Biochemist: The target is a DUF4442 domain-containing protein from Alphaproteobacteria: MSIYKMIRDHMDKSVPFAKVTGVELVEVSPQRGVAALKKRPEVENHIQTMHAGAMFTLGEAASGAALGGVLGDQLLAARPVAADASIKYLKTGKTDLTATAVANRDAEAIRQELADVGKVVFDINVAIADAEGVTVAEMVVNWHVKKTG

The starting design is a 76-residue minibinder: SNPYMFTPEFVQRLIEVLERELPDNEEARRYLAEARRLLAELRRTGSERVYDRMMVRLSKAMALYDKHEAEAAARR

Here is the predicted structure of the unmutated complex.
């Protein structure tokens, strides 16, 4: 069993709200985090498109996956905090959705600063797309990460 | 009462896996031995400082694992 699969599986079950919503982590890597959410009545609004809150939850999960991928081995000795998150709802979510999250800085540069300075701040940009690849929402999560003692 | 991202049970499994993956790495064995001692202390005390010290050792052992895996991949 891959150690990174162990970490991914632990992360997936450590956020019960995302799990209850039906969000699934698809990828955790230095290049990106990917999460998915299938469309079903429980995550829809009154006009039967994807609920804005469900889209936020999906994007937040993808952001957490990207964070884990960026930090890699340093994740174990780090204390990340999502300081801010913003979302723009661009189009209605009419299908299953996929969120792809990418850090705004090079992963190696982030890891180096955390190691050298003991803290780092960066954004993770999330695109939430429908089944045809159309972006329906965009999210930015501002992460503050401190190295533990 | 558990502010920690990684539970003692997860940490125990991680130590066991790293010990199996790095049996001939003396530096990793020292970090993992220290992490096991700190894990036992954490279970008795719940101390945040103990948790932090434990996770530092695990992070160092994990870095040695990543190096080991990268070297193996480069030989393929």
């Amino acid at each position: 069993m891959s150690i990174y699969k162990m970490i991914r599986d632990h992360m997936d079950k450590s956020v019960p709200f995302a799990k209850v919503t039906g969000v699934e982590l698809v990828e955790v890597s230095p290049q990106r985090g990917v999460a998915a959410l299938k469309k079903r009545p429980e995550v829809e609004n009154h006009i039967q498109t994807m609920h804005a809150g469900a889209m936020f939850t999906l994007g937040e999960a993808a952001s957490g996956a990207a964070l884990g991928g960026v930090l890699g081995d340093q994740l174990l000795a780090a204390r990340p905090v999502a300081a801010d998150a913003s979302i723009k709802y661009l189009k209605t979510g009419k299908t299953d959705l996929t969120a792809t999250a990418v850090a705004n800085r090079d992963a190696e540069a982030i890891r180096q600063e955390l190691a050298d300075v003991g803290k780092v701040v960066f954004d993770i940009n999330v695109a939430i797309a429908d089944a045809e690849g159309v972006t329906v929402a965009e999210m930015v999560v501002n992460w503050h990460v401190k190295k533990t003692g | 009462s558990n502010p920690y991202m990684f539970t003692p049970e997860f940490v125990q499994r991680l130590i066991e896996v790293l010990e199996r993956e790095l049996p001939d790495n003396e530096e990793a064995r020292r970090y993992l031995a220290e992490a096991r001692r700190l894990l036992a202390e954490l279970r008795r005390t719940g101390s945040e400082r103990v948790y932090d010290r434990m996770m530092v050792r695990l992070s160092k052992a994990m870095a040695l694992y990543d190096k080991h895996e990268a070297e193996a991949a480069a030989r393929r």

What does the site look like?

Structural biologist: The target's helices supply hydrophobic I3, Y4, M6, L75 and L76, along with polar H10 and acidic D73. R79 lies on a strand, and M1, A77, T148 and G149 are in loops. All structures and binding outcomes here are computational estimates, and none has been measured.

Biochemist: In the binder, V to A at position 17 with E to K at 48 would impair recognition. True?

Structural biologist: Not true; predicted recognition stays about steady. The mutations trim helix 1 and reverse a charge on helix 3, but neither design docks convincingly, so there are no contacts to compare. The starting design remains our best so far, the incumbent on which variants are built.

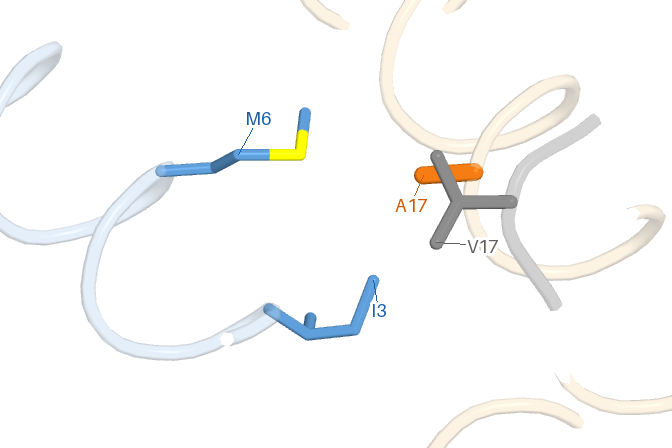
V to A at binder position 17 near target I3 and M6, with the old side chain gray, the new one orange and target residues blue. Only one of the repeated predictions is pictured each time, with dashes for its possible hydrogen bonds; a bond that most other predictions lack is treated as absent in the text.

Biochemist: Is F to K at position 10 with D to Y at 52 harmful or helpful?

Structural biologist: Harmful, the prediction says. Helix 1 trades a ring for a charge and helix 3 does the opposite. Without a reliable pose for either design, the cause is unclear.

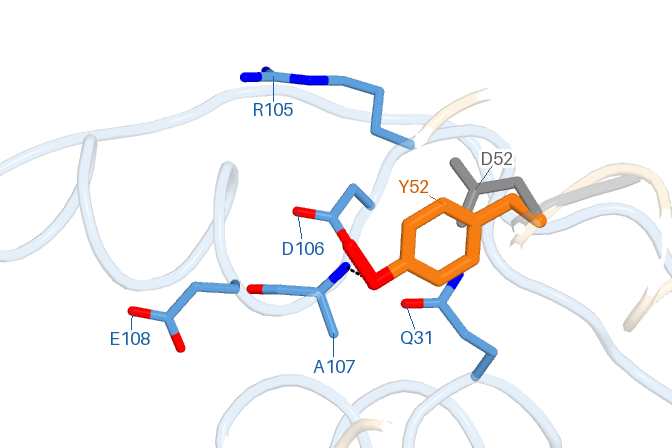
D to Y at binder position 52, with the old binder overlaid on the new pose near target Q31, R105, D106 and E108.

Biochemist: My colleague thinks L to A at position 58 with D to N at 66 binds more poorly. Is that so?

Structural biologist: No, it is predicted to bind far more strongly and becomes the incumbent. A credible pose emerges, with binder A58 grazing target L76 and binder N66 brushing target Y4 and D73, both from helix 3. Removing a negative charge beside D73 may relieve repulsion, though the smaller alanine could also help.

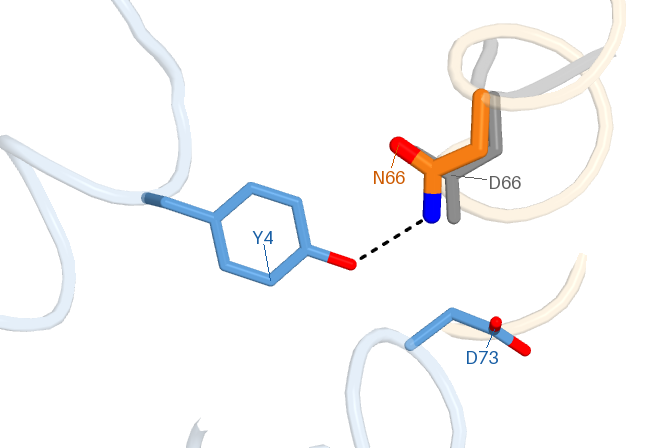
D to N at binder position 66, with target Y4 and D73.

Biochemist: V to R at position 17 with S to L at 59 would impair recognition. True?

Structural biologist: True, predicted recognition falls sharply. In the incumbent, V17 rests against target I3 and M6, and S59 hydrogen-bonds to the backbone of target D73. The variant has no dependable pose. Arginine brings charge to a greasy patch and leucine cannot make that bond, so either could be responsible.

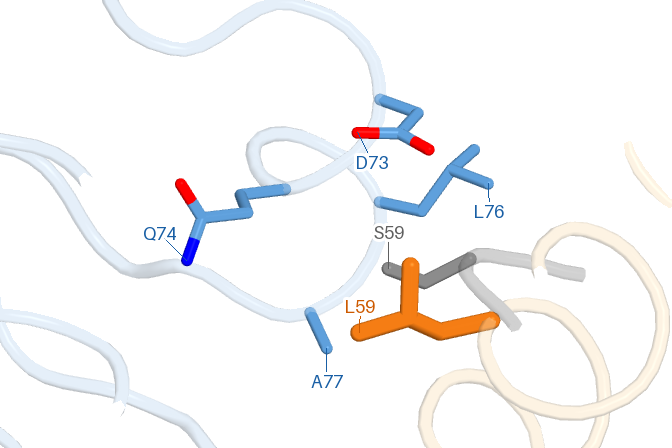
S to L at binder position 59, with target D73, Q74, L76 and A77.

Biochemist: Does L to A at position 14 with M to R at 62 help or harm?

Structural biologist: It harms predicted binding greatly. Binder L14 contacts target I3 and L76, while binder M62 nestles among target I3, Y4, I7, D73 and L76. Shrinking one and charging the other plausibly disrupts this largely hydrophobic center, and the docking becomes uncertain.

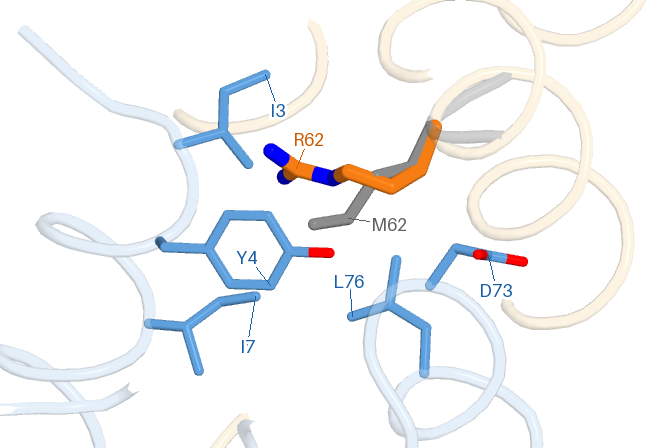
M to R at binder position 62, overlaid on the earlier pose with target I3, Y4, I7, D73 and L76.

Biochemist: My colleague expects weaker binding from M to E at position 5 with S to A at 59. Your opinion?

Structural biologist: The prediction agrees. In the binder's loop, E5 keeps the backbone hydrogen bond to target H10 but loses methionine's packing against target L75 and P80. Binder A59 touches target L76, giving up serine's bond to target D73. New contacts from binder Y4 to target M11 and G64 apparently fail to compensate.

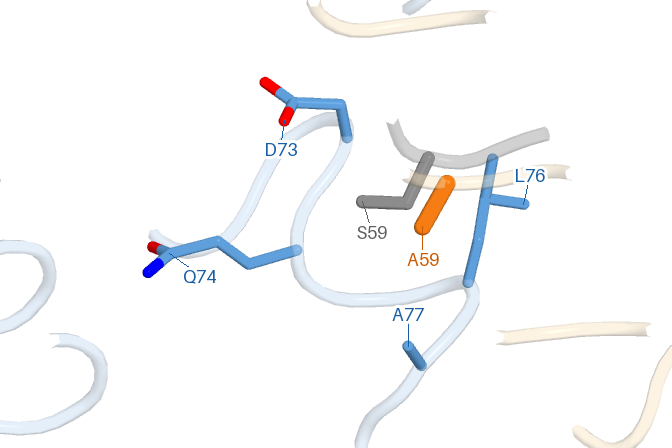
S to A at binder position 59, with target D73, Q74, L76 and A77.

Biochemist: F to S at position 6 with L to E at 14 would impair recognition. True?

Structural biologist: True, and severely in the model. The incumbent's loop residue F6 lies against target H10, L75 and L76, and its L14 against target I3 and L76. Polar replacements probably suit this oily surface poorly, and no trustworthy pose remains.

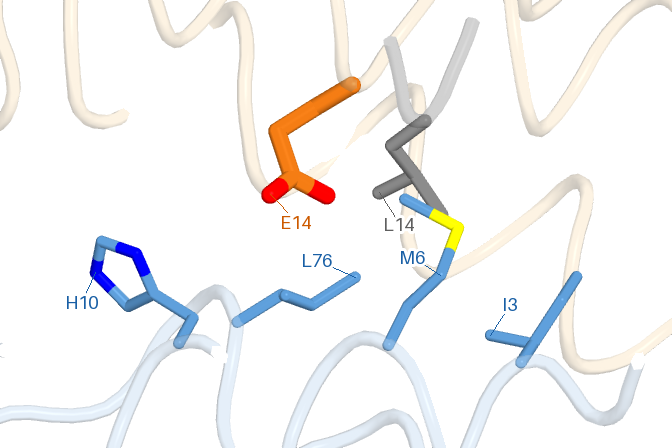
L to E at binder position 14, overlaid on the earlier pose with target I3, M6, H10 and L76.

Biochemist: Is L to F at position 18 with V to I at 56 harmful or helpful?

Structural biologist: Very helpful, by prediction, and this is the new incumbent. On helix 1, position 18 switches from target I3 to M6, and aromatic rings often pair well with methionine. Position 56 still only skims target A77 and T148. Binder Y65 gains target M6 and binder N66 gains target I3, while binder F10 and V17 lose M6 and binder L14 loses target L76. The benefit may come from this wider repacking.

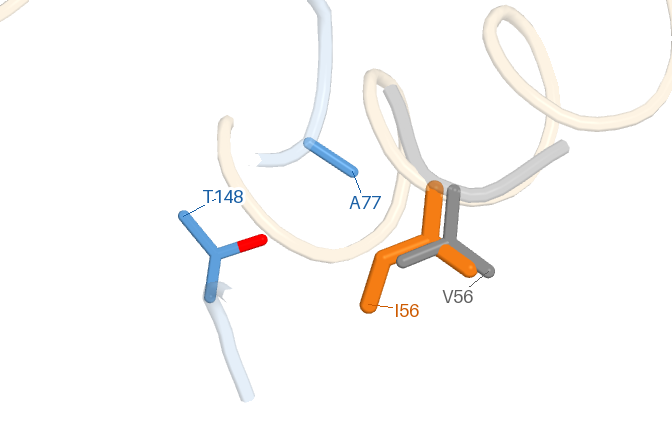
V to I at binder position 56, with target A77 and T148.

Biochemist: Does P to K at position 3 with R to K at 13 bind more poorly, as my colleague thinks?

Structural biologist: No, computed binding is stronger, and both mutations carry forward. The binder's loop loses the backbone hydrogen bond from P3 to target R79, while helix 1 sheds the close approach of R13 to the similarly charged target K13. Neither new lysine makes a lasting contact. Reduced repulsion is a plausible explanation, but the two effects cannot be separated.

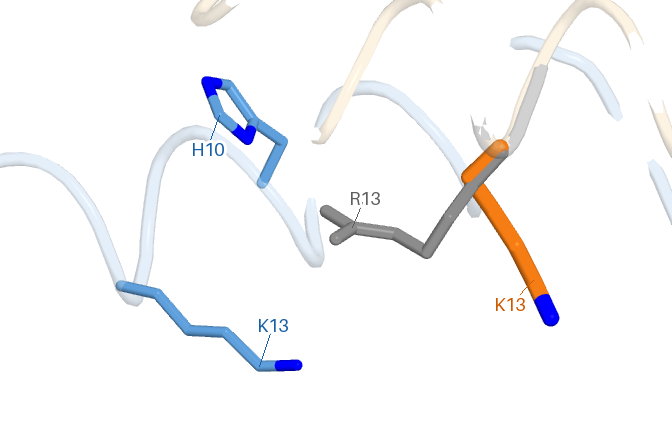
R to K at binder position 13, with target H10 and K13.

Biochemist: I to V at position 56 with N to I at 66 would impair recognition. True?

Structural biologist: True, as modelled. Binder I66 keeps asparagine's contact with target I3, but V56 no longer reaches target T148 or G149, and binder D52 also loses T148. Target M6 exchanges binder F18 and Y65 for K13, L14 and V17, perhaps a poorer arrangement.

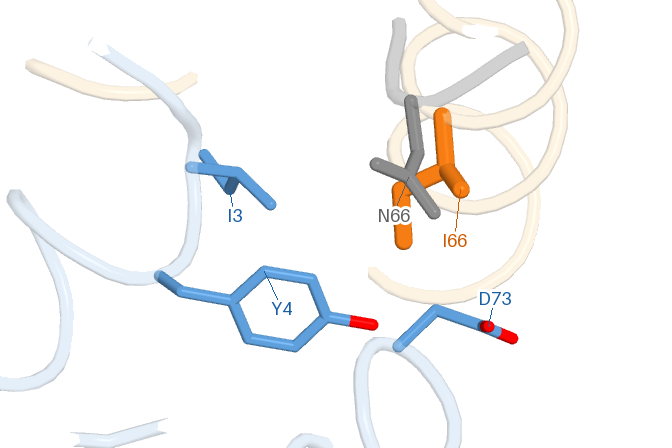
N to I at binder position 66, with target I3, Y4 and D73.

Biochemist: D to F at position 52 with N to V at 66: harmful or helpful?

Structural biologist: Very harmful, according to the prediction. Binder D52 forms a salt bridge with target R79; phenylalanine lies against target R79 and T148 but cannot pair with the charge. Binder V66 still meets target I3, while binder Y65 loses target M6. The missing salt bridge is a likely contributor.

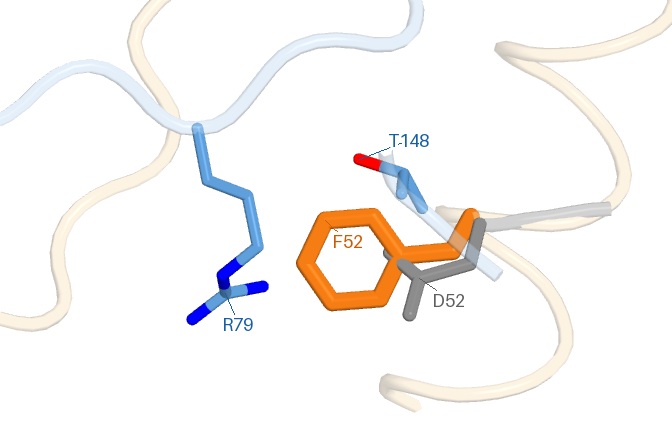
D to F at binder position 52, with target R79 and T148.

Biochemist: My colleague suspects that F to L at position 18 with I to V at 56 weakens binding. Does it?

Structural biologist: Yes, expected binding is much weaker. Binder L18 only grazes target I3, where phenylalanine engages target M6, and position 56 keeps its faint contacts. Binder F10 and L14 regain some packing, but Y65 loses target M6 and N66 loses target I3. This reversal supports keeping F18 and I56 together.

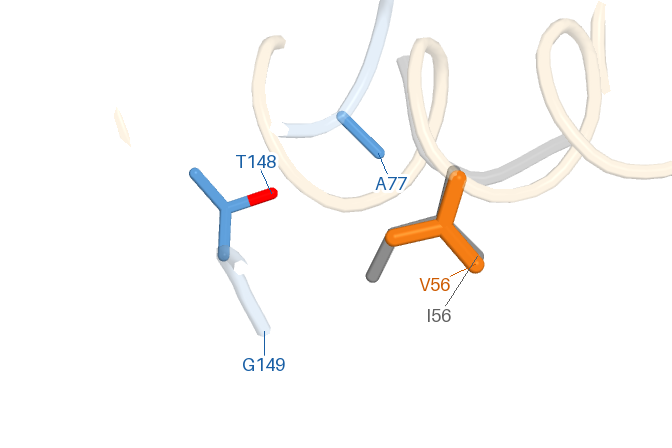
I to V at binder position 56, with target A77, T148 and G149.

Biochemist: A to L at position 58 with N to D at 66 would impair recognition. True?

Structural biologist: True, with a large predicted loss. Position 58 hardly meets target L76 either way. Binder D66 leaves target I3 and hydrogen-bonds to target Y4, but puts its charge near target D73. Binder F18 loses target M6, A63 loses target D73, and Y65 loses its bond to target M1. Repulsion again fits, though these mutations are never tested apart.

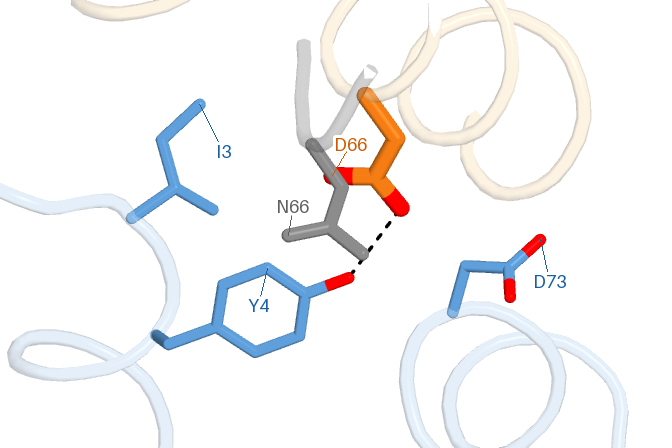
N to D at binder position 66, with target I3, Y4 and D73.

Biochemist: Is I to R at position 56 with E to A at 69 helpful or harmful?

Structural biologist: Strongly harmful in the model. Binder R56 makes the same glancing contacts as isoleucine, while A69, further along helix 3, loses glutamate's hydrogen bond to the backbone of target M1. Binder F18 and Y65 also come off target M6. Those losses may outweigh the packing gained by binder M5 and L14.

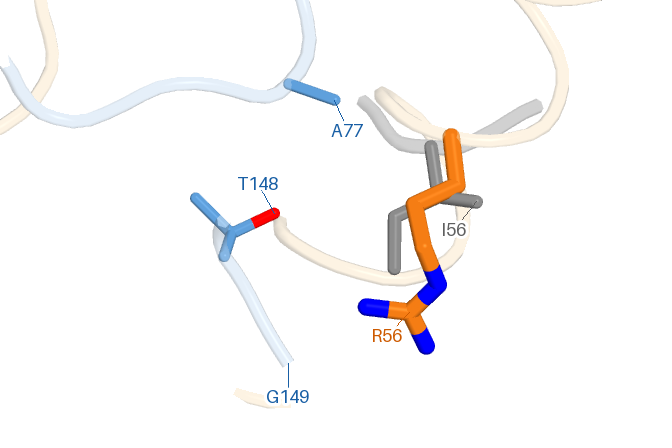
I to R at binder position 56, with target A77, T148 and G149.

Biochemist: My colleague thinks F to Q at position 6 with M to H at 55 binds more poorly. Do you?

Structural biologist: Yes, far more poorly by prediction. The incumbent's F6 and M55, from the loop and helix 3, both press on target L76. The variant cannot be placed with confidence, which suggests that more polar side chains cover this leucine badly.

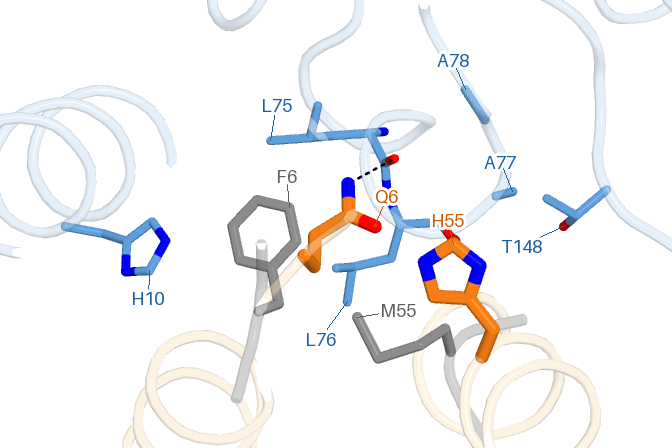
F to Q at binder position 6 and M to H at 55, with target H10, L75, L76, A77, A78 and T148.

Biochemist: Y to F at position 65 with N to F at 66 would impair recognition. True?

Structural biologist: True, predicted recognition declines. On helix 3, binder Y65 hydrogen-bonds to the backbone of target M1 and contacts target M1, I3 and M6. Phenylalanine lacks the hydroxyl and keeps only I3. Binder F66 spreads across target I3, Y4, G72 and D73, while binder F10 and L14 replace F18 on target M6. The added packing seems not to repay the losses.

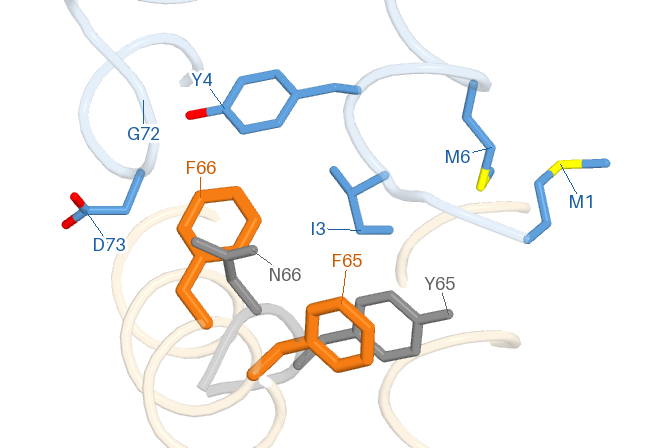
Y to F at binder position 65 and N to F at 66, with target M1, I3, Y4, M6, G72 and D73.

Biochemist: Does F to L at position 10 with N to A at 66 harm or help?

Structural biologist: It does great harm to computed binding. Binder position 10 shifts from target H10 to S14, while A66 still touches target I3. Losing the ring against histidine or the asparagine's amide could matter, but packing grows elsewhere, so the contacts do not fully explain the drop.

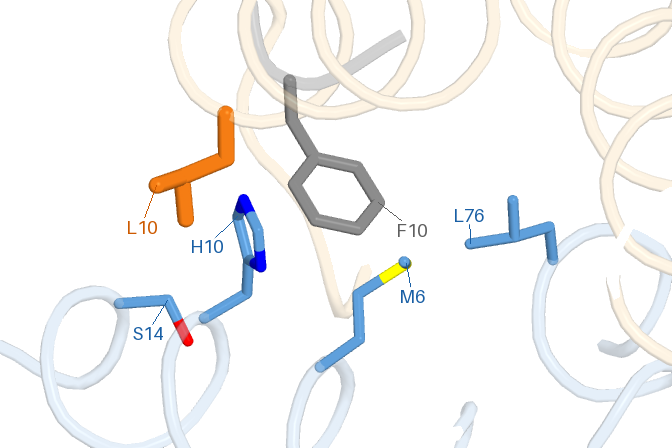
F to L at binder position 10, with target M6, H10, S14 and L76.

Biochemist: Which design comes out best overall?

Structural biologist: This one, predicted to bind far better than the start: SNKYMFTPEFVQKLIEVFERELPDNEEARRYLAEARRLLAELRRTGSERVYDRMMIRASKAMALYNKHEAEAAARR

It carries P to K at position 3, R to K at 13, L to F at 18, V to I at 56, L to A at 58 and D to N at 66.

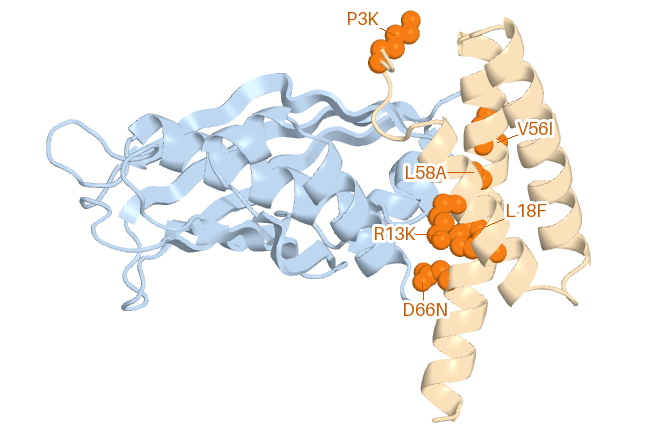
The whole final complex, with the target pale blue, the binder pale orange and side chains that differ from the start as orange spheres.

Biochemist: So what does this target want from a binder?

Structural biologist: The predictions favor a hydrophobic center, with binder F6, M55 and M62 around target L76, and aromatic rings nearby: F10 on target H10, and F18 and Y65 on target M6. Around it they favor polar anchors. Binder S59 bonds to the backbone of target D73, Y65 and E69 bond to that of target M1, and the backbone of binder M5 bonds to target H10. The binder's acidic E48 and D52 pair with target R79.

Because the mutations come in pairs, individual preferences are inferences. Within that limit, the predictions favor neutral, polar N66 with small A58, I56 alongside F18, and lysines at 3 and 13. They disfavor making the hydrophobic center polar, trading the polar anchors for extra packing, and placing a negative charge beside target D73.